Side-chain changes in a minibinder against a putative acetyltransferase

The site on this putative acetyltransferase from Actinomycetes poses a mixed chemical problem. Its strands expose nonpolar side chains and threonines, while the surrounding loops and helices carry many acidic groups. A binder has to cover both kinds of surface and make up for the water it displaces.

Target sequence: MRAAHPTVREFTRADWPWLSAWYADETLNEQLGPLDQEWLDHVLADDTGVELVVALDGAPVASIGCVWADGHTENDHTVTALAVDPGRRRQGLATLALEAALGWPGHPPAAGWRAYVDLANLPALAFFRRRGWLDLGVADDMRTFRWPGPAVSQQ

Starting design, a helical minibinder of 94 residues: NSVSRPSFFYLLGKLLRKLRKGAESGELSEEEIADILYDAFMEFHERYLPDREPDEEILSSIASEIASLVKNADTPVEFAYFKAQKLIREYVKQ

This is the structural model for those sequences.
């Protein structure tokens, strides 16, 4: 029984074909899409965050969107998207990918991470609760989760 | 879903960060922020729902609500972004 060893890297234009193919899945597209050429161009040019690819054995298993803290009005980064390969809906891939993405050394310093989840999105609510993210409560039909994780004391 | 990134919503996120900076600097009032957001939401409607008559009252209400969040320094701008996504997605399903 071998431990999975994910790799994490920045999303590049070469990743567009497989990512766009994932969004043919109706559920993924409804929740996170639609993606198009305009999205691709903006993500590749964005310096306020990063889109990361998590891979197992060289095969992409997830794409994670991150927006970085601004440093003065908010000290937390935000997870803005978590897409897992719809053909590999195994338990644990979302957890593995999220933990790997948060540990990526290219993130600037922040106090932690946040996710904002619609109260109607029961699977995402369960996901963040099961992973032990701190529940900061409900406002405007959204629940805020926080992870102080390994990035809490970044210099 | 709070983590979606469609092309309009991506641009909206960048716009909200600009509007937050304008509010913090005193260059933008809440009403000016609401006007800018209303124009963006109307452009969204015309681009993505061209066969449907825009509901100006609803879009104006959404713009005012998000402008209030952007103006409030205690509200993270990313929260305003996800709230706007939720409201616009609900508007689309209307």
């Amino acid at each position: 029984m071998r431990a999975a060893h994910p790799t994490v890297r920045e999303f590049t234009r070469a990743d567009w074909p497989w990512l766009s193919a994932w969004y043919a899945d109706e559920t993924l597209n409804e929740q996170l899409g639609p993606l198009d050429q305009e999205w691709l161009d903006h993500v590749l040019a964005d310096d306020t965050g990063v889109e990361l690819v998590v891979a197992l054995d060289g095969a992409p298993v997830a794409s994670i969107g991150c927006v970085w803290a601004d440093g003065h009005t908010e000290n937390d980064h935000t997870v803005t998207a978590l897409a897992v390969d719809p053909g590999r809906r195994r338990q644990g891939l979302a957890t593995l990918a999220l933990e790997a993405a948060l540990g990526w050394p290219g993130h600037p310093p922040a106090a932690g991470w946040r996710a904002y989840v619609d109260l109607a999105n029961l699977p995402a609510l369960a996901f963040f609760r099961r992973r032990g993210w701190l529940d900061l409560g409900v406002a405007d039909d959204m629940r805020t989760f926080r992870w102080p994780g390994p990035a809490v004391s970044q210099q | 879903n709070s983590v979606s990134r469609p092309s309009f919503f991506y641009l909206l996120g960048k716009l909200l960060r600009k509007l937050r900076k304008g509010a913090e600097s005193g260059e933008l009032s809440e009403e000016e922020i609401a006007d800018i957001l209303y124009d963006a939401f109307m452009e969204f409607h015309e681009r993505y729902l061209p066969d449907r008559e825009p509901d100006e009252e609803i879009l104006s209400s959404i713009a005012s609500e998000i402008a209030s969040l952007v103006k409030n320094a205690d509200t993270p701008v990313e929260f305003a972004y996800f709230k706007a996504q939720k409201l616009i997605r609900e508007y689309v399903k209307q």

All structures and outcomes here are computed predictions, and none has been tested by experiment. Each mutant is compared with the parent sequence, the best design so far, and its changes carry forward only where stated. Residues belong to the binder unless marked as the target's.

Swapped into the parent sequence, methionine in place of Val77 is predicted to impair binding. Val77, on helix 4, only grazes target Glu74, and the mutant cannot be placed reliably on the target. So faint a contact does not explain the loss.

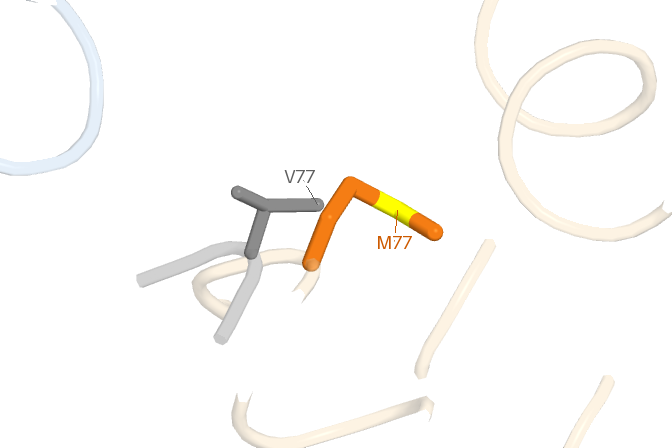
Methionine in place of Val77, with the old side chain gray and the new one orange; target residues, blue in close-ups, are too distant to appear here. The close-ups each come from a single predicted structure, whose polar contacts are dashed; the discussion ignores those that don't recur across predictions.

Given valine in place of Arg17 and tyrosines in place of Glu78 and Phe79, the mutant is expected to fall short of the parent sequence in binding. Arg17 on helix 1 hydrogen-bonds to target Thr48. On helix 4, Glu78 lies against target Val67 and Thr78, and Phe79 against target Tyr116, Ala139, Asp140 and Met142. The mutant yields no dependable model of the complex. The tyrosines may crowd the strands, but no single change can be blamed.

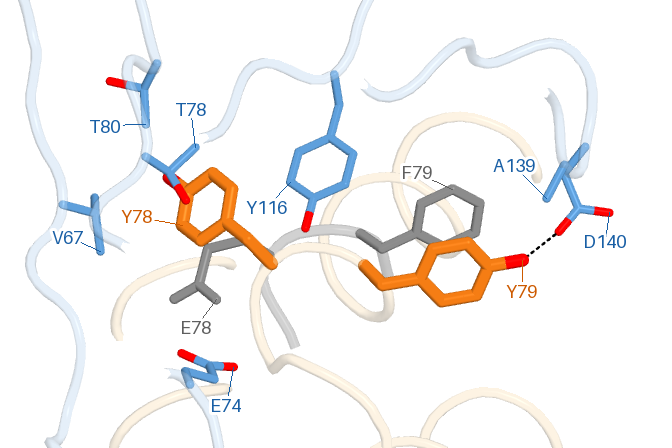
Tyrosines in place of Glu78 and Phe79, with target residues including Val67, Thr78, Tyr116 and Asp140.

Asparagine in place of Phe82 is expected to weaken binding. The phenyl ring, on helix 4, covers target Thr78, Thr80, Tyr116 and Met142, whereas the mutant's placement is uncertain. A polar amide is probably a poor partner for this largely nonpolar patch.

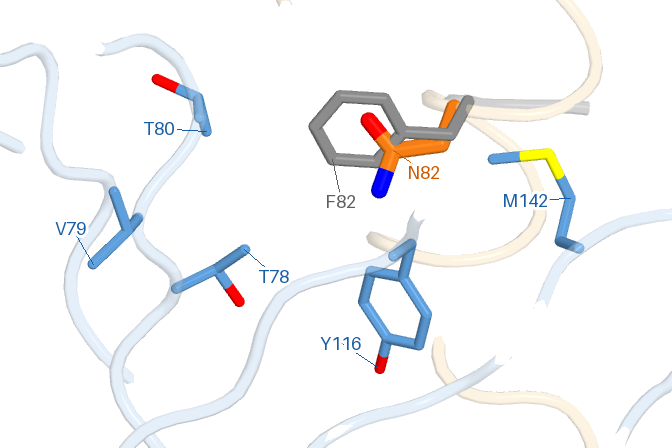
Asparagine in place of Phe82, beside target Thr78, Thr80, Tyr116 and Met142.

It would seem that serine in place of the binder's Met42 leaves predicted affinity about where it was. Neither side chain at this helix 2 position keeps contact with the target. Pro6 newly meets target Leu35 and Trp39, without evident benefit.

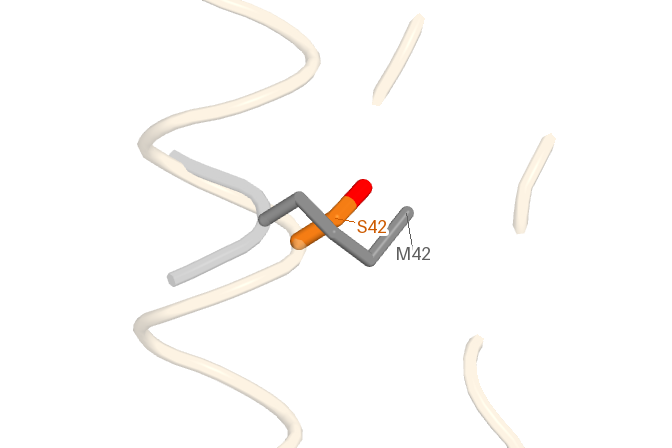
Serine in place of Met42, with no target residue near enough to draw.

Swapped in together, serine in place of Val3, asparagine in place of Ser7 and valine in place of Phe82 do not appreciably alter modelled binding. Position 3 has no lasting contact either way. Asn7, on helix 1, stays against target Glu38, reaches target His42 and hydrogen-bonds to target Asp36. Val82 keeps target Tyr116 and Met142 but gives up the threonines. The binder also shifts on the target, so gains and losses may be cancelling.

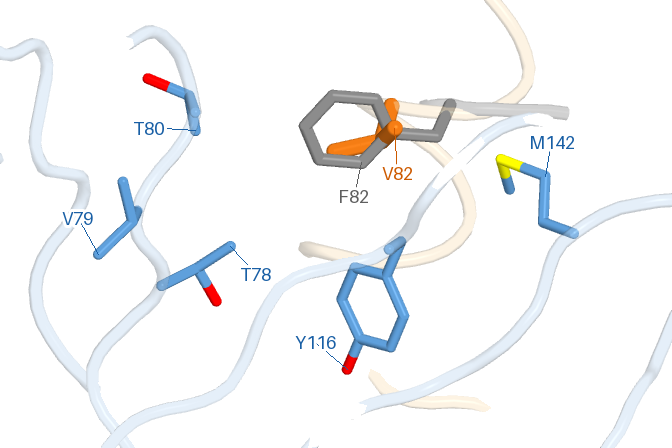
Valine in place of Phe82, beside target Thr78, Thr80, Tyr116 and Met142.

Given proline in place of Arg5, the mutant is expected to surpass the parent sequence in binding by a wide margin. Arg5, at the start of helix 1, contacts target Trp39 and hydrogen-bonds to target Thr80. Pro5 rests on target Pro34 instead, and neighbouring Ser4 gains hydrogen bonds to target Pro34 and Asp36. Proline restricts the backbone and suits the first turn of a helix, so it plausibly holds this segment in a shape that matches the target loop. Pro5 is carried forward.

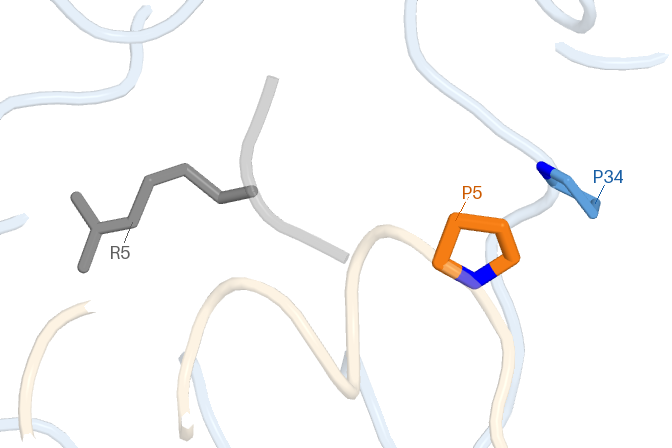
Proline in place of Arg5 beside target Pro34, with the old binder laid onto the new pose.

Lysine in place of Glu65 is expected to improve binding. On helix 3, Glu65 puts a negative charge near target Asp140, while lysine forms a salt bridge with it. Turning repulsion into attraction is the likely reason, and Lys65 joins the parent sequence.

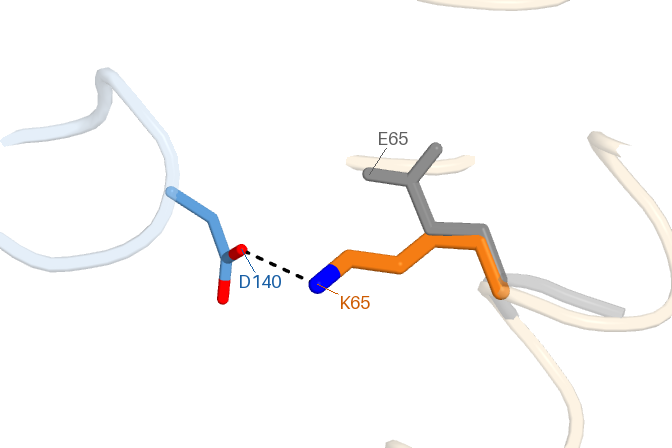
Lysine in place of Glu65, next to target Asp140.

It would seem that lysine in place of Arg89 leaves predicted affinity far lower. Arg89, on helix 4, hydrogen-bonds to the backbone of target Gly33, but lysine finds no stable partner. Ser4 also loses its backbone bond to target Asp36, and Pro6 leaves target Leu35 and Trp39. Since the charge is unchanged, arginine's reach and broad hydrogen-bonding head are probably what matter.

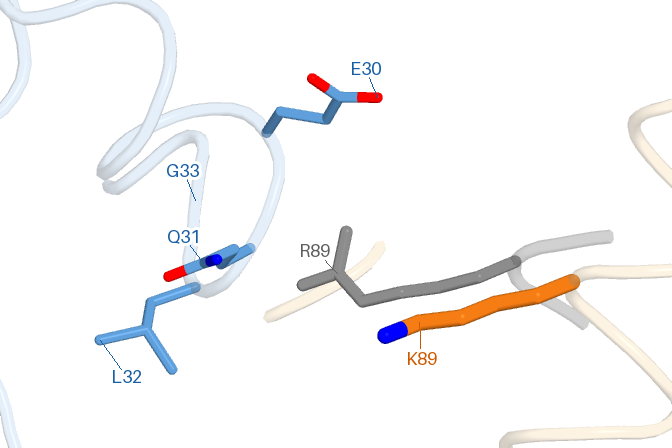
Lysine in place of Arg89, with target Glu30, Gln31, Leu32 and Gly33.

Introduced into the parent sequence, tyrosine in place of Arg17 impairs computed binding. Here Arg17 hydrogen-bonds to the backbone of target Trp68. Tyrosine merely brushes target Val67, and Val77 loses its hold on target Glu74. The rigid ring may fit poorly at this edge of the interface.

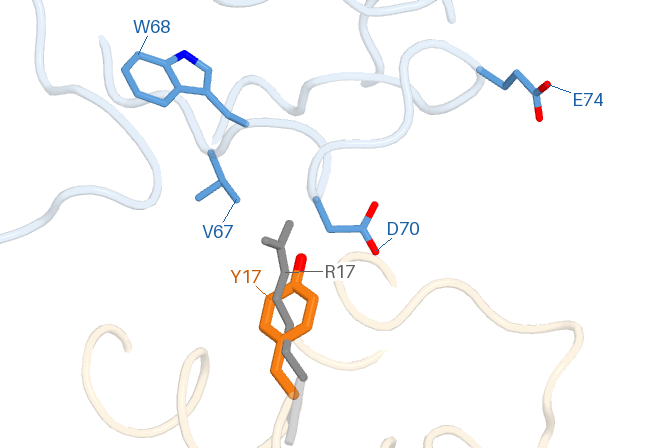
Tyrosine in place of Arg17, with target Val67, Trp68, Asp70 and Glu74.

Given isoleucine in place of Val3, arginine in place of Tyr81 and valine in place of Phe82, the mutant is expected to bind better than the parent sequence. Ile3, in the N-terminal loop, settles against target Glu38, which Val3 hardly reaches. Arg81 on helix 4 skims target Thr80, where Tyr81 has no regular contact. Val82 again keeps only target Tyr116 and Met142. The credit cannot be divided, though a smaller nonpolar residue appears acceptable at 82. All three changes are kept.

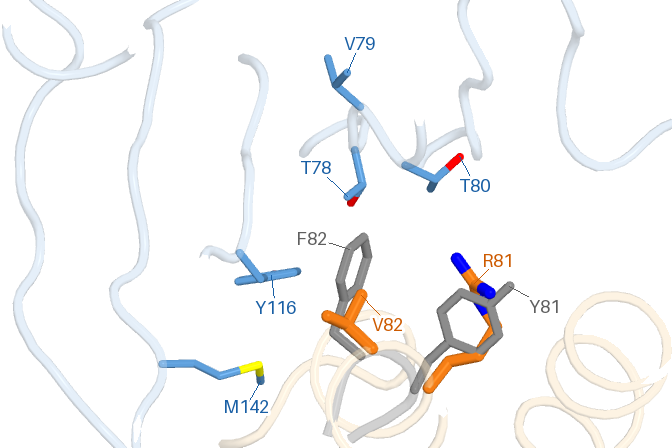
Arginine in place of Tyr81 and valine in place of Phe82, with target Thr78, Thr80, Tyr116 and Met142.

Leucine in place of Phe79 is expected to leave binding much as it is. Leucine retains target Tyr116 and Met142 while releasing target Ala139 and Asp140, and Leu69 now meets that aspartate. Nonpolar contact seems sufficient here without an aromatic ring. The parent sequence keeps Phe79.

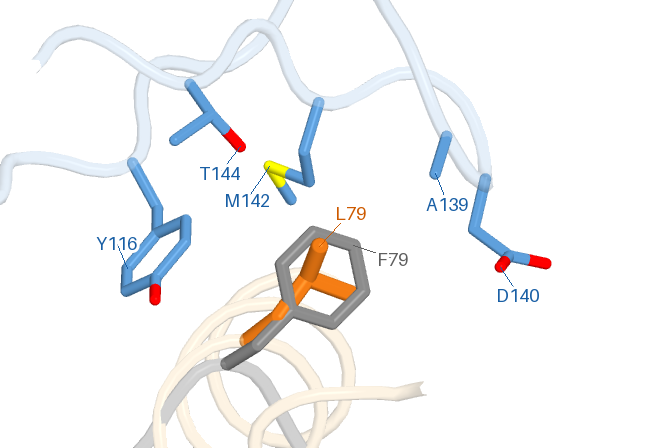
Leucine in place of Phe79, among target Tyr116, Ala139, Asp140 and Met142.

Alanine in place of Ser4 would seem to leave modelled affinity lower. Ser4, just before helix 1, hydrogen-bonds to target Asp36 and the backbone of target Pro34. Alanine has only a glancing contact with target Gly33, and Pro6 and Ser7 lose contacts with target Trp39. The missing hydroxyl probably helps position the whole segment.

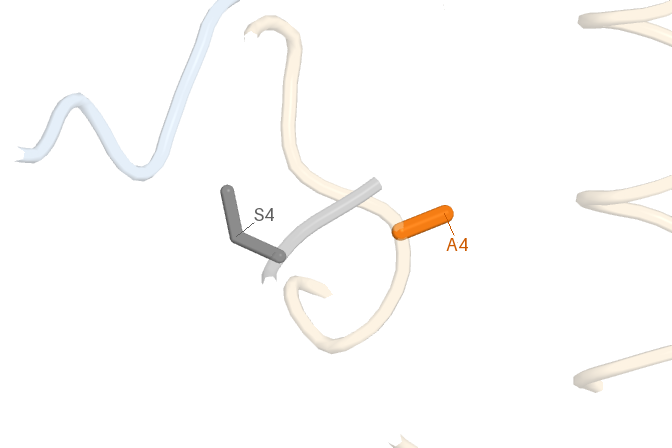
Alanine in place of Ser4, with the old binder laid onto the new pose and no target residue close enough to draw.

Swapped into the parent sequence, threonine in place of Arg17 makes little difference to predicted binding. Arginine's hydrogen bond and packing with target Thr48 disappear, and threonine supplies nothing in return. Those contacts look dispensable, suggesting that tyrosine's earlier penalty comes from its bulk or shape.

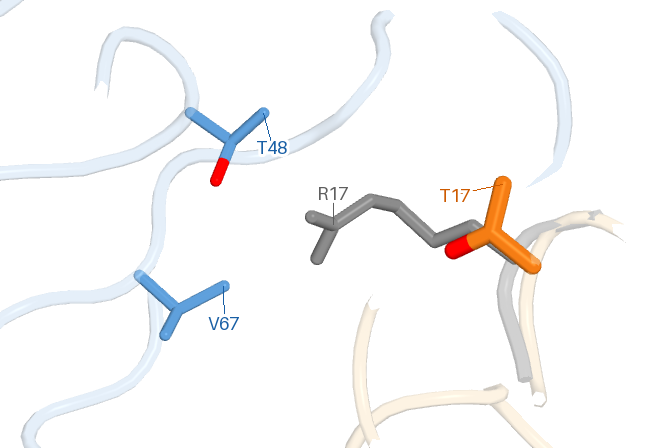
Threonine in place of Arg17, near target Thr48 and Val67.

Given tryptophan in place of Ser4, methionine in place of Pro6 and isoleucine in place of Arg89, the mutant is expected to fall far short of the parent sequence in binding. Trp4 forfeits serine's hydrogen bonds and scarcely meets target Leu32. Pro6 nestles among target Gly33, Pro34, Leu35 and Trp39, of which Met6 keeps only the tryptophan. Ile89 cannot reproduce arginine's bonds to the backbone of target Leu32 and Gly33. All three changes withdraw contacts from the same stretch of target, and their separate costs are unknown.

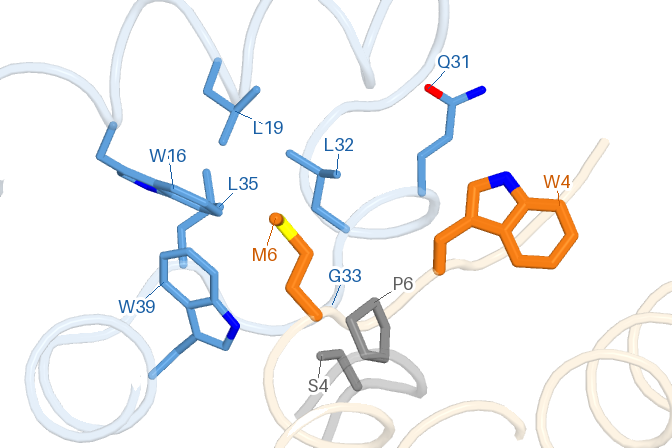
Tryptophan in place of Ser4 and methionine in place of Pro6, with target residues including Leu32, Gly33, Leu35 and Trp39.

Glutamate in place of Ser7 is expected to weaken binding sharply. Ser7 hydrogen-bonds to target Asp36 and the backbone of target Trp39. Glutamate trades those bonds for one to target His42 and brings its negative charge close to target Asp36 and Glu38. Both repulsion and extra length may contribute.

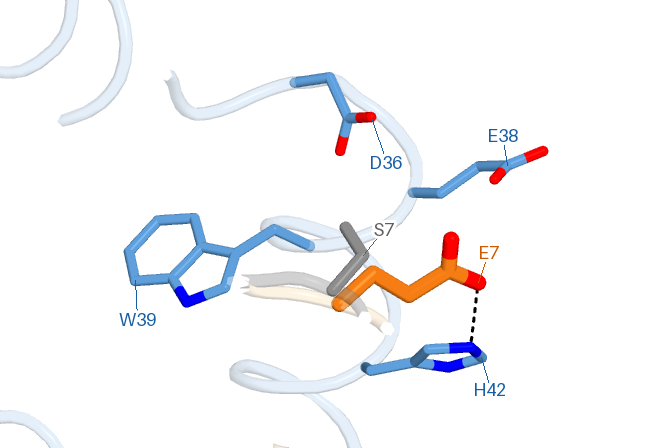
Glutamate in place of Ser7, with target Asp36, Glu38, Trp39 and His42.

It would seem that glutamine in place of Ser7 leaves computed affinity much lower. Gln7 lies against target Glu38 without serine's hydrogen bonds, and Ile3 and Ser4 lose contacts too. Glutamine is neutral, so charge alone is unlikely to explain the glutamate result. Both side chains are probably too long.

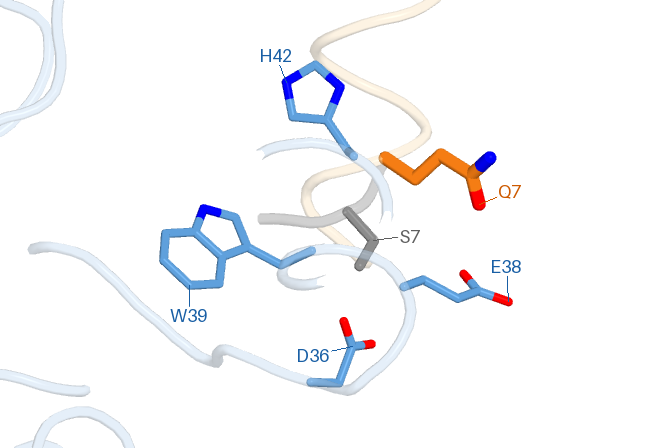
Glutamine in place of Ser7, with target Asp36, Glu38, Trp39 and His42.

Swapped in together, valine in place of Ser2 and lysines in place of Phe79 and Arg81 are predicted to impair binding. Positions 2 and 81 touch the target only lightly before and after. Lys79 keeps target Tyr116 and Met142 but loses target Ala139 and Asp140, while Lys83 gains a salt bridge to target Asp141. Leucine sheds the same contacts without penalty, so a charge on the nonpolar patch is a plausible cause, though it is not tested alone.

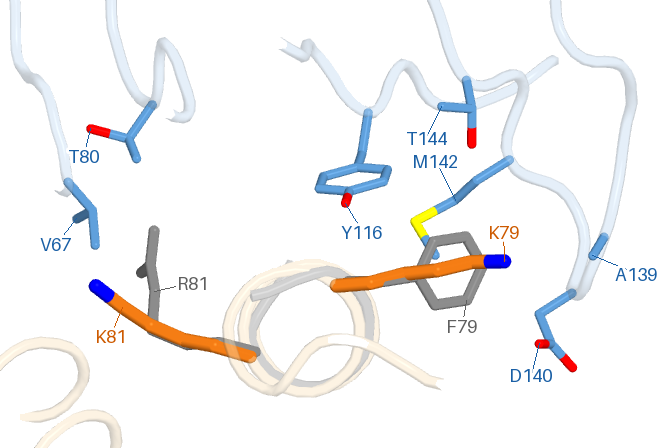
Lysines in place of Phe79 and Arg81, with target residues including Val67, Tyr116, Asp140 and Met142.

The best design overall carries Ile3, Pro5, Lys65, Arg81 and Val82. It is predicted to bind far better than the start, and its interface is modelled with confidence.

Final sequence: NSISPPSFFYLLGKLLRKLRKGAESGELSEEEIADILYDAFMEFHERYLPDREPDEEILSSIASKIASLVKNADTPVEFARVKAQKLIREYVKQ

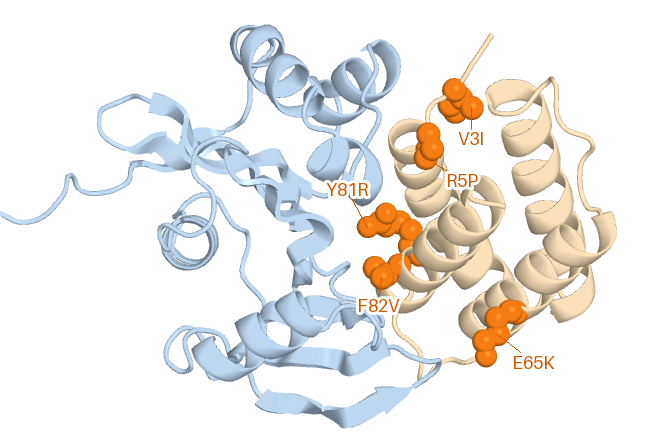
The final complex, with the target pale blue, the binder pale orange and the side chains that differ from the start as orange spheres.

The predictions favor a close fit to the target stretch from Leu32 to Trp39. That means proline at binder position 5, small hydrogen-bonding serines at 4 and 7, and arginine at 89 reaching the target backbone. Ile3 and Pro6 add packing there, although neither is tested alone. On the strands, target Tyr116 and Met142 suit nonpolar residues at binder positions 79 and 82, with some freedom in size, and target Asp140 suits lysine at binder position 65.

The predictions disfavor long side chains at 7, alanine at 4, lysine at 89, asparagine at 82, methionine at 77, tyrosine at 17 and acidic residues facing target Asp36, Glu38 or Asp140. Serine at 42 and threonine at 17 are tolerated but bring no expected gain.